# Designing an antibody against an Asp23/Gls24 family envelope stress response protein

The binder covers a mixed surface on this bacterial Asp23/Gls24 family envelope stress response protein: helices bearing hydrophobic, polar and charged side chains, and the loops beside them. The binder is an antibody Fv, made of heavy and light variable domains.

Target: MKGEVNVDISPNVIVSIASKAAMEVKGVYGLETPSNVSFLRRPQPHGVKVGISDNKIRLEIYIIAEEGFYLPEVGLNLQEHIKEEVERTTGMNVERVDVYIQGIHFSKSEEVEE

Starting design: VH: QVQLQESGPELVKPGASVKISCKASGYTFTRYLMSWVKQSNGKSLEWIGIILLEYDFINYNQKFKGKATLTVDQASSTAYMQLNSLTSEDSAVYYCVRGPNIRDPLDYWGQGTTLTVSS VL: DIVLTQSPSSIYASLGERVTLTCKASQDVNNFLNWFQQKPGKSPKTLIYRANNLMDGVPSRFSGGGSGQDYSLTISSLEFEDIGIYYCLQGSSSPATFGGGTRLEIK

Predicted starting complex, target first:
Amino acid sequence: MKGEVNVDISPNVIVSIASKAAMEVKGVYGLETPSNVSFLRRPQPHGVKVGISDNKIRLEIYIIAEEGFYLPEVGLNLQEHIKEEVERTTGMNVERVDVYIQGIHFSKSEEVEE
Amino acid sequence: QVQLQESGPELVKPGASVKISCKASGYTFTRYLMSWVKQSNGKSLEWIGIILLEYDFINYNQKFKGKATLTVDQASSTAYMQLNSLTSEDSAVYYCVRGPNIRDPLDYWGQGTTLTVSS
Amino acid sequence: DIVLTQSPSSIYASLGERVTLTCKASQDVNNFLNWFQQKPGKSPKTLIYRANNLMDGVPSRFSGGGSGQDYSLTISSLEFEDIGIYYCLQGSSSPATFGGGTRLEIK
Repeated sequence: MKGEVNVDISPNVIVSIASKAAMEVKGVYGLETPSNVSFLRRPQPHGVKVGISDNKIRLEIYIIAEEGFYLPEVGLNLQEHIKEEVERTTGMNVERVDVYIQGIHFSKSEEVEE
Repeated sequence: QVQLQESGPELVKPGASVKISCKASGYTFTRYLMSWVKQSNGKSLEWIGIILLEYDFINYNQKFKGKATLTVDQASSTAYMQLNSLTSEDSAVYYCVRGPNIRDPLDYWGQGTTLTVSS
Repeated sequence: DIVLTQSPSSIYASLGERVTLTCKASQDVNNFLNWFQQKPGKSPKTLIYRANNLMDGVPSRFSGGGSGQDYSLTISSLEFEDIGIYYCLQGSSSPATFGGGTRLEIK
């Protein structure tokens, strides 16, 4: 019956906050649900899954990292910044932020020059 | 220093609409919420609604849906509340109130706007 | 909606006296309870947020306490400038709701 405690804050608001916070972290290229194609139905939003229980928030964040960054540090910075921003705007406690790095984006700007 | 400067008193006729402004200064306007509160003669305080500026989120007290419309102009750091179809029951002092988050929505108060609806 | 019941409705107290106001919520508000003061003819001023945290510039004679459904505001030593009406507010559930207020006056 945990799903009926939505009186506090809508999950959509939390997703919006977490998504914006994630994109502010250096080394994050984007938020993406893994895999090929969303063939069954519109998947959950944009690489963020939210669980709310007992006034506590749990987040799963799925990203594509930018090349050239130390991924463990990107992960730690994501956890810290997302927790900070979600707690600041909602007034709720973020119990856990799990980060899943789905892939790496490689820049093509250096491939030039003859 | 946080300051919320509301527009001046309004005297209006029943059936009219009014738009109350709240100019914010002394802080990063988009990082904080803005709530509106009605204080009726003598007693009751009622929360009208809240706007979360960073995310264009608006949540109304069901009692005020259709009565109040909340907007912001980010460029001028000004929040607005429009009240429609005014009756004598809308006569009150209206406050804009800043909040750091959704669950602590009222930390700094404007000076209030007195609205008088007279027939 | 969460109902906040404040008591007493009025307090008459002497300068220097310890004063305690109470606010009872109709359900657990998880310390999302604020106190604010409104002096005659003035706009409200928030004193305490999250049950027991003083806003900047609020004198240390003010303190907040309680949890769950039962909250209090204490003035350790009443001063003349403390005259006014004190309200509690909960932000735990939408809509945010207010108590009916406690009027504080000096004997």

The prefixes H: and L: mark the binder's heavy and light chains, and unprefixed residues belong to the target. Numbering runs sequentially along each chain. Every structure here is modeled, and every binding outcome is a computed prediction rather than a measurement.

Candidate 1. Consider tyrosine in place of H:Leu33: predicted affinity rises above that of the starting design. The leucine, in CDR-H1, has no lasting contact with the target, whereas tyrosine rests against the helical residue Thr89 and hydrogen-bonds to its backbone. The larger aromatic side chain probably spans a gap. The binder also shifts, so that H:Tyr55 leaves Ser16 and gains a hydrogen bond to Glu85, while H:Glu54 loses its salt bridge to Lys20 and approaches the like-charged Glu24. This candidate becomes the running best.

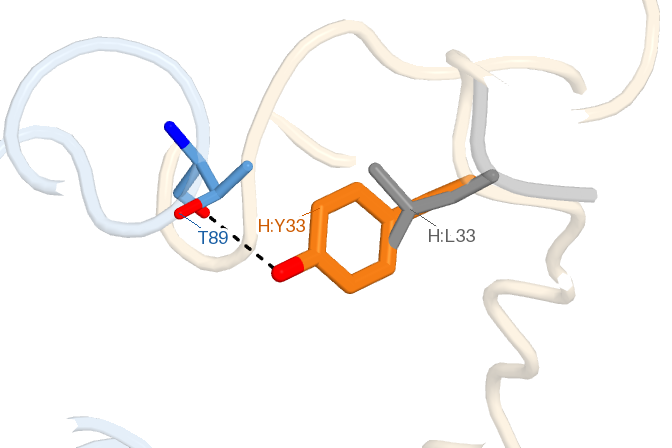
Tyrosine (orange) in place of H:Leu33 (gray), with target Thr89 in blue. Only one of the repeated predictions is pictured each time, with dashes for its possible hydrogen bonds; the text follows the consensus of the predictions, so the two can differ.

Candidate 2. With leucine in place of H:Arg103, the binder is expected to hold the target more tightly. The CDR-H3 arginine lies against Ile9 and Met92 and hydrogen-bonds to Asn55. Leucine gives up that bond but nestles among Val7, Ile9, Thr90 and Met92, a largely nonpolar patch that plausibly suits it better than a charged side chain. Elsewhere, H:Ile102 reaches Thr90, L:Asp28 meets Asn6, and L:Asn30 hydrogen-bonds to Asn55. The mutation is kept.

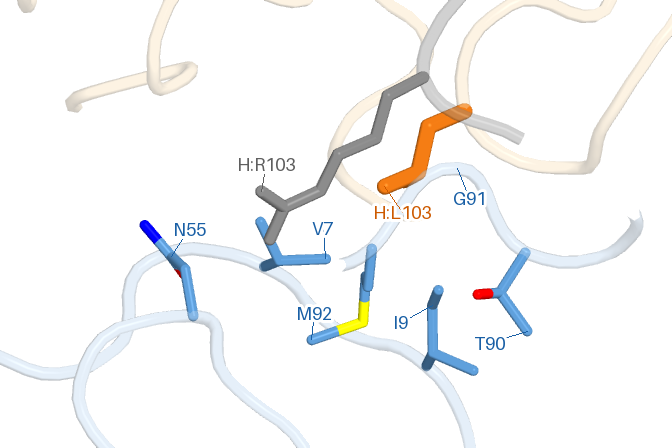
Leucine in place of H:Arg103, with target Val7, Ile9, Asn55, Thr90, Gly91 and Met92.

Candidate 3. If the binder takes lysine in place of L:Asn53, the complex is predicted to form about as readily. Neither side chain engages the target consistently from this CDR-L2 position, so the added charge apparently finds no partner. The contacts of L:Asp28 with Asn6 and L:Asn30 with Asn55 disappear at no evident cost. The running best is unchanged.

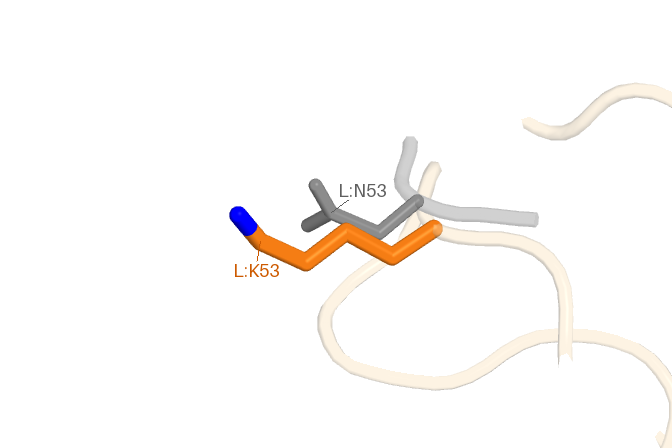
Lysine in place of L:Asn53, with no target residue near enough to draw.

Candidate 4. The variant with histidine in place of H:Ile102 is a worse predicted binder than the running best. Both CDR-H3 residues touch Ile9 and Thr90 and make a backbone-to-backbone hydrogen bond with Thr89. A polar ring may suit the hydrocarbon of Ile9 less well, although there are losses elsewhere too: H:Glu54 drops a backbone hydrogen bond to Lys20, and L:Asp28 leaves Asn6. Isoleucine stays.

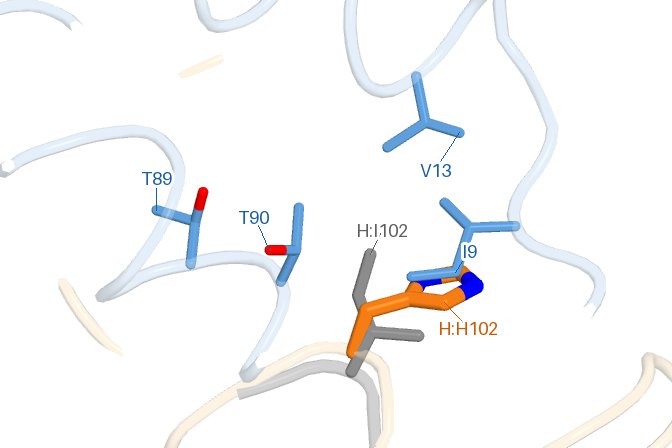
Histidine in place of H:Ile102, with target Ile9, Val13, Thr89 and Thr90.

Candidate 5. With leucine in place of H:Ile102 and asparagine in place of L:Asp28, the modeled interface becomes stronger. Leucine keeps the Ile9 contact and the backbone bond to Thr89, but in this model loses Thr90. In CDR-L1, asparagine gives up the aspartate's contact with Asn6. These contacts do not explain the gain, and neither mutation can be credited alone. Both enter the running best.

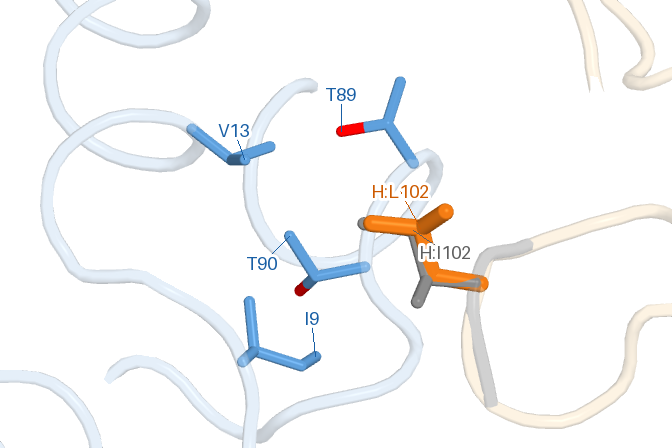
Leucine in place of H:Ile102, with target Ile9, Val13, Thr89 and Thr90.

Candidate 6. If phenylalanine goes in place of H:Leu102, the running best is predicted to remain the better binder. The Ile9 contact and the backbone bond to Thr89 both persist, so no lost contact accounts for the decline. Taken with the histidine result, this suggests that shape matters here, with a branched aliphatic side chain fitting better than a flat ring. Leucine is retained.

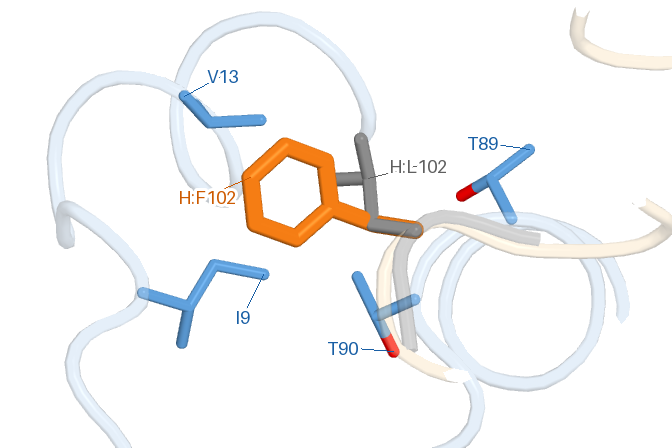
Phenylalanine in place of H:Leu102, with target Ile9, Val13, Thr89 and Thr90.

Candidate 7. Consider tyrosine in place of H:Phe57, aspartate in place of L:Asn28, alanine in place of L:Gly91 and tyrosine in place of L:Ser94: together they raise predicted affinity. In CDR-H2, H:Tyr57 covers Val13 as phenylalanine does. The restored L:Asp28 meets Asn6, as does L:Asn30, while H:Leu103 slips off Val7. In CDR-L3, L:Ala91 has no stable target contact and L:Tyr94 only grazes Asp8, just like their predecessors. The gain cannot be assigned to any one mutation, and all four are carried forward.

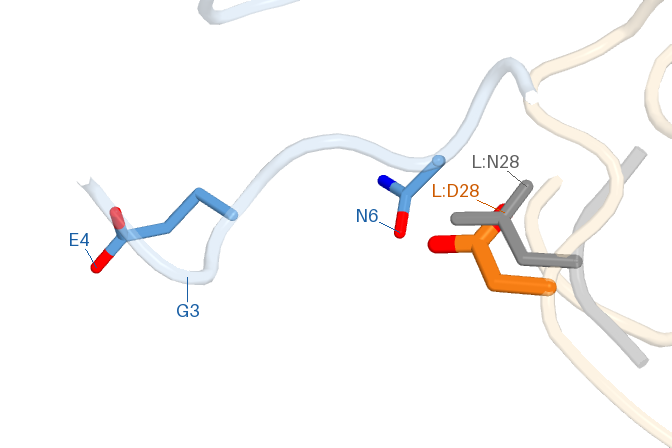
Aspartate in place of L:Asn28, with target Gly3, Glu4 and Asn6.

Candidate 8. With glutamate in place of L:Asp28, the binder is expected to bind much as before. The longer side chain keeps the negative charge but touches Val5 instead of Asn6. L:Asn30 also leaves Asn6, while H:Leu103 regains Val7 and L:Ser93 hydrogen-bonds to Asp8. These exchanges seem to balance, and aspartate stays.

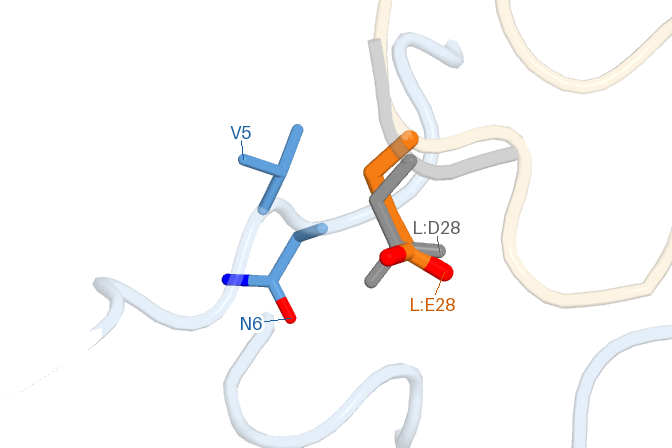
Glutamate in place of L:Asp28, with target Val5 and Asn6.

Candidate 9. If the binder takes asparagine in place of H:Leu52, the complex is predicted to form far less readily. The CDR-H2 leucine only brushes Thr89, and asparagine makes no lasting contact. Its neighbors change more: H:Glu54 moves from Glu85 toward Lys20 and loses its salt bridge with Arg88, while H:Tyr55 comes off Lys20. Leucine may therefore matter by holding the loop in position, and it is kept.

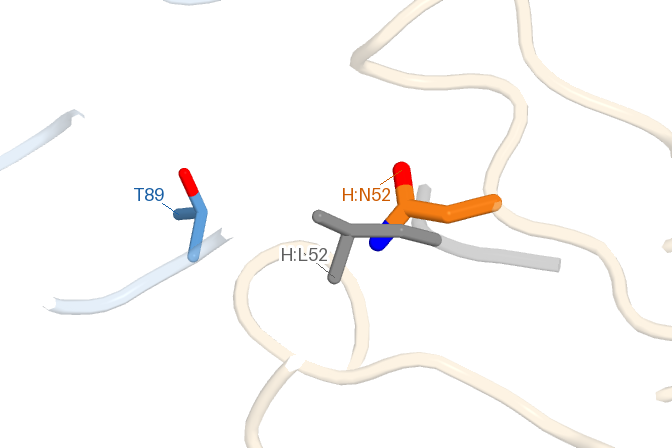
Asparagine in place of H:Leu52, with target Thr89.

Candidate 10. The variant with histidine in place of L:Arg50 is computed to bind about as well as the running best. From CDR-L2, arginine hydrogen-bonds to the backbone of Gly91, whereas the shorter histidine finds no regular partner. Meanwhile H:Leu103 recovers Val7. Either the bond contributes little or the extra packing offsets its loss. Arginine remains.

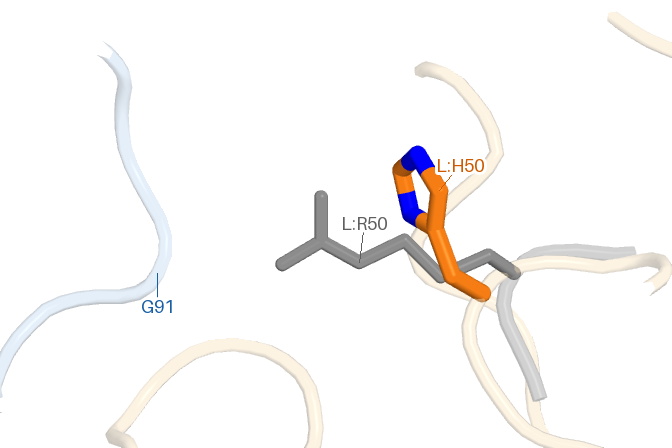
Histidine in place of L:Arg50, with target Gly91.

Candidate 11. With alanine in place of L:Asp28, the modeled interface is not appreciably stronger or weaker. Alanine merely skims Val5, and both this position and L:Asn30 lose Asn6. Since aspartate, glutamate and alanine fare alike, neither charge nor length seems important at this edge of the interface. The mutation is not adopted.

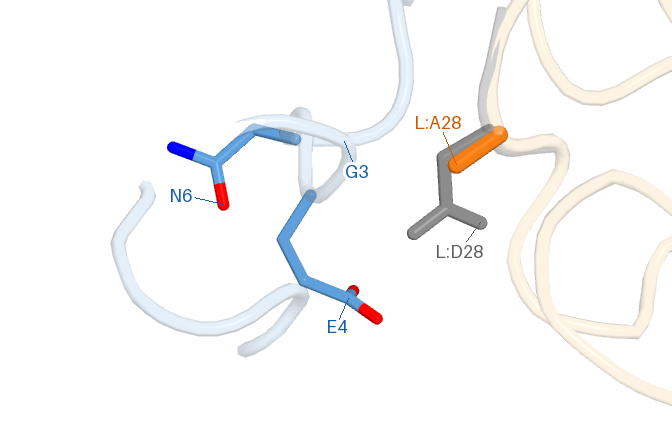
Alanine in place of L:Asp28, with target Gly3, Glu4 and Asn6.

Candidate 12. If tryptophan goes in place of H:Tyr33 and isoleucine in place of H:Asn101, the running best is predicted to be the better binder by far. Tryptophan preserves the packing and hydrogen bond with Thr89 and adds Val13. In CDR-H3, asparagine lies along Thr89, Thr90 and Gly91, but isoleucine misses Thr90. H:Leu103 also loses Gly91, and L:Asn30 loses Asn6. The bulkier ring or the nonpolar isoleucine could disturb the fit where this target helix ends, but their effects cannot be separated. Both are discarded.

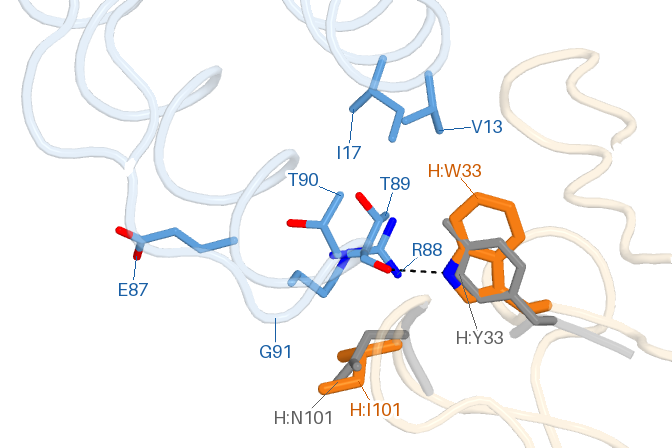
Isoleucine in place of H:Asn101 and tryptophan in place of H:Tyr33, with target residues including Val13, Thr89, Thr90 and Gly91.

Candidate 13. Consider leucine in place of both H:Tyr55 and H:Asn101: predicted affinity falls sharply. In the running best, the CDR-H2 tyrosine lies against Ile17, Lys20 and Thr89 and hydrogen-bonds to Glu85. A leucine side chain cannot make that bond, nor supply asparagine's polar amide beside Thr90. The variant cannot be placed reliably on the target, however, so its contacts are unknown and these explanations are tentative. Neither mutation is kept.

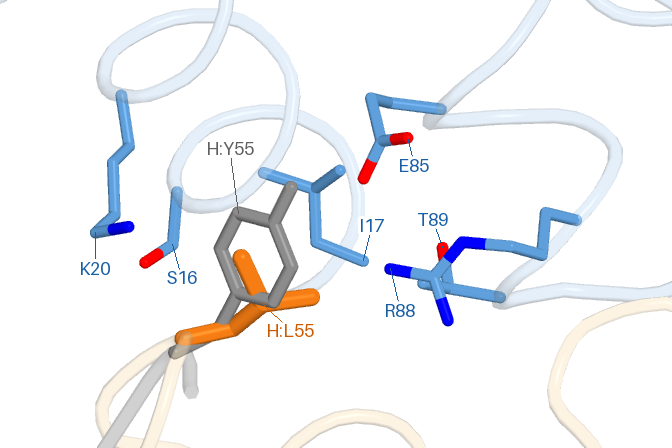
Leucine in place of H:Tyr55, laid onto the earlier design's pose, with target residues including Ile17, Lys20, Glu85 and Thr89.

Candidate 14. With asparagine in place of H:Tyr55 and valine in place of H:Asn101, the binder is expected to bind far less tightly. Again, no trustworthy binding geometry emerges. Asparagine can hydrogen-bond but lacks tyrosine's reach and broad ring, while valine brings a branched, nonpolar group to the helix end. Candidates 12, 13 and 14 all remove H:Asn101, which makes its loss a plausible shared cause, though none isolates it. The running best stands.

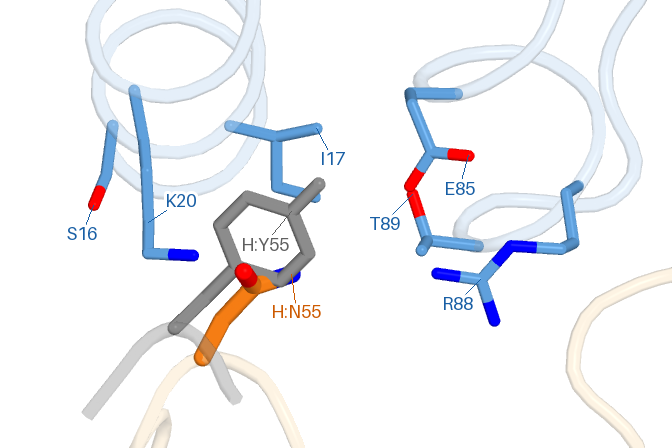
Asparagine in place of H:Tyr55, laid onto the earlier design's pose, with target residues including Ile17, Lys20, Glu85 and Thr89.

Candidate 15. If the binder takes phenylalanine in place of H:Tyr33, the complex is predicted to form about as readily. Removing the hydroxyl removes the hydrogen bond to the Thr89 backbone, but the ring still sits against that residue. The gain in candidate 1 therefore probably owes more to the ring than to the bond. Tyrosine stays.

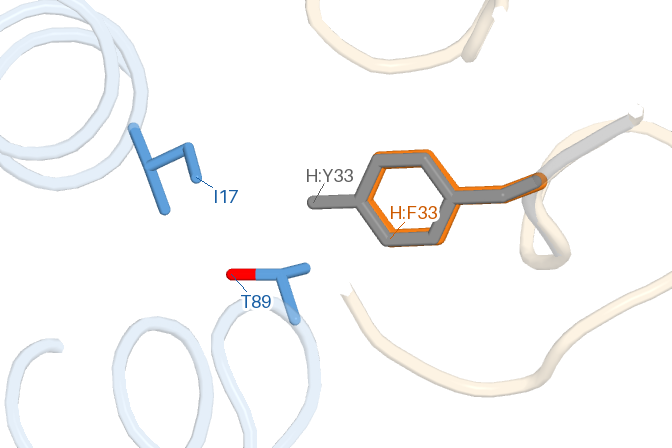
Phenylalanine in place of H:Tyr33, with target Ile17 and Thr89.

The best design overall is candidate 7, which differs from the start by H:Tyr33, H:Tyr57, H:Leu102, H:Leu103, L:Ala91 and L:Tyr94. It is predicted to bind far better than the starting design, with moderate confidence in the modeled interface.

Final design: VH: QVQLQESGPELVKPGASVKISCKASGYTFTRYYMSWVKQSNGKSLEWIGIILLEYDYINYNQKFKGKATLTVDQASSTAYMQLNSLTSEDSAVYYCVRGPNLLDPLDYWGQGTTLTVSS VL: DIVLTQSPSSIYASLGERVTLTCKASQDVNNFLNWFQQKPGKSPKTLIYRANNLMDGVPSRFSGGGSGQDYSLTISSLEFEDIGIYYCLQASSYPATFGGGTRLEIK

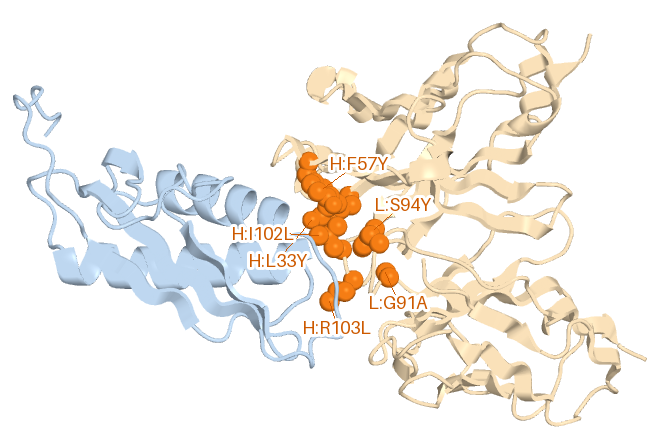
The final complex, with the target pale blue, the binder pale orange and the side chains that differ from the start as orange spheres.

The predictions favor an interface carried mainly by the heavy chain, around the helix end at Thr89 and the nonpolar patch at Ile9 and Met92. The clearest preferences are a single aromatic ring at H:33 and leucine rather than arginine at H:103, together with a branched aliphatic residue at H:102. They also favor keeping H:Leu52 as likely loop support and, on the less direct evidence of paired mutations, H:Tyr55 against Ile17, Lys20 and Glu85, and H:Asn101 along Thr89 to Gly91. Positions L:28, L:50 and L:53 tolerate the single mutations tried but gain nothing from them. The changes to avoid, by these predictions, are a ring at H:102, a small polar residue at H:52, and a hydrophobic replacement for H:Asn101 combined with either tryptophan at H:33 or loss of H:Tyr55.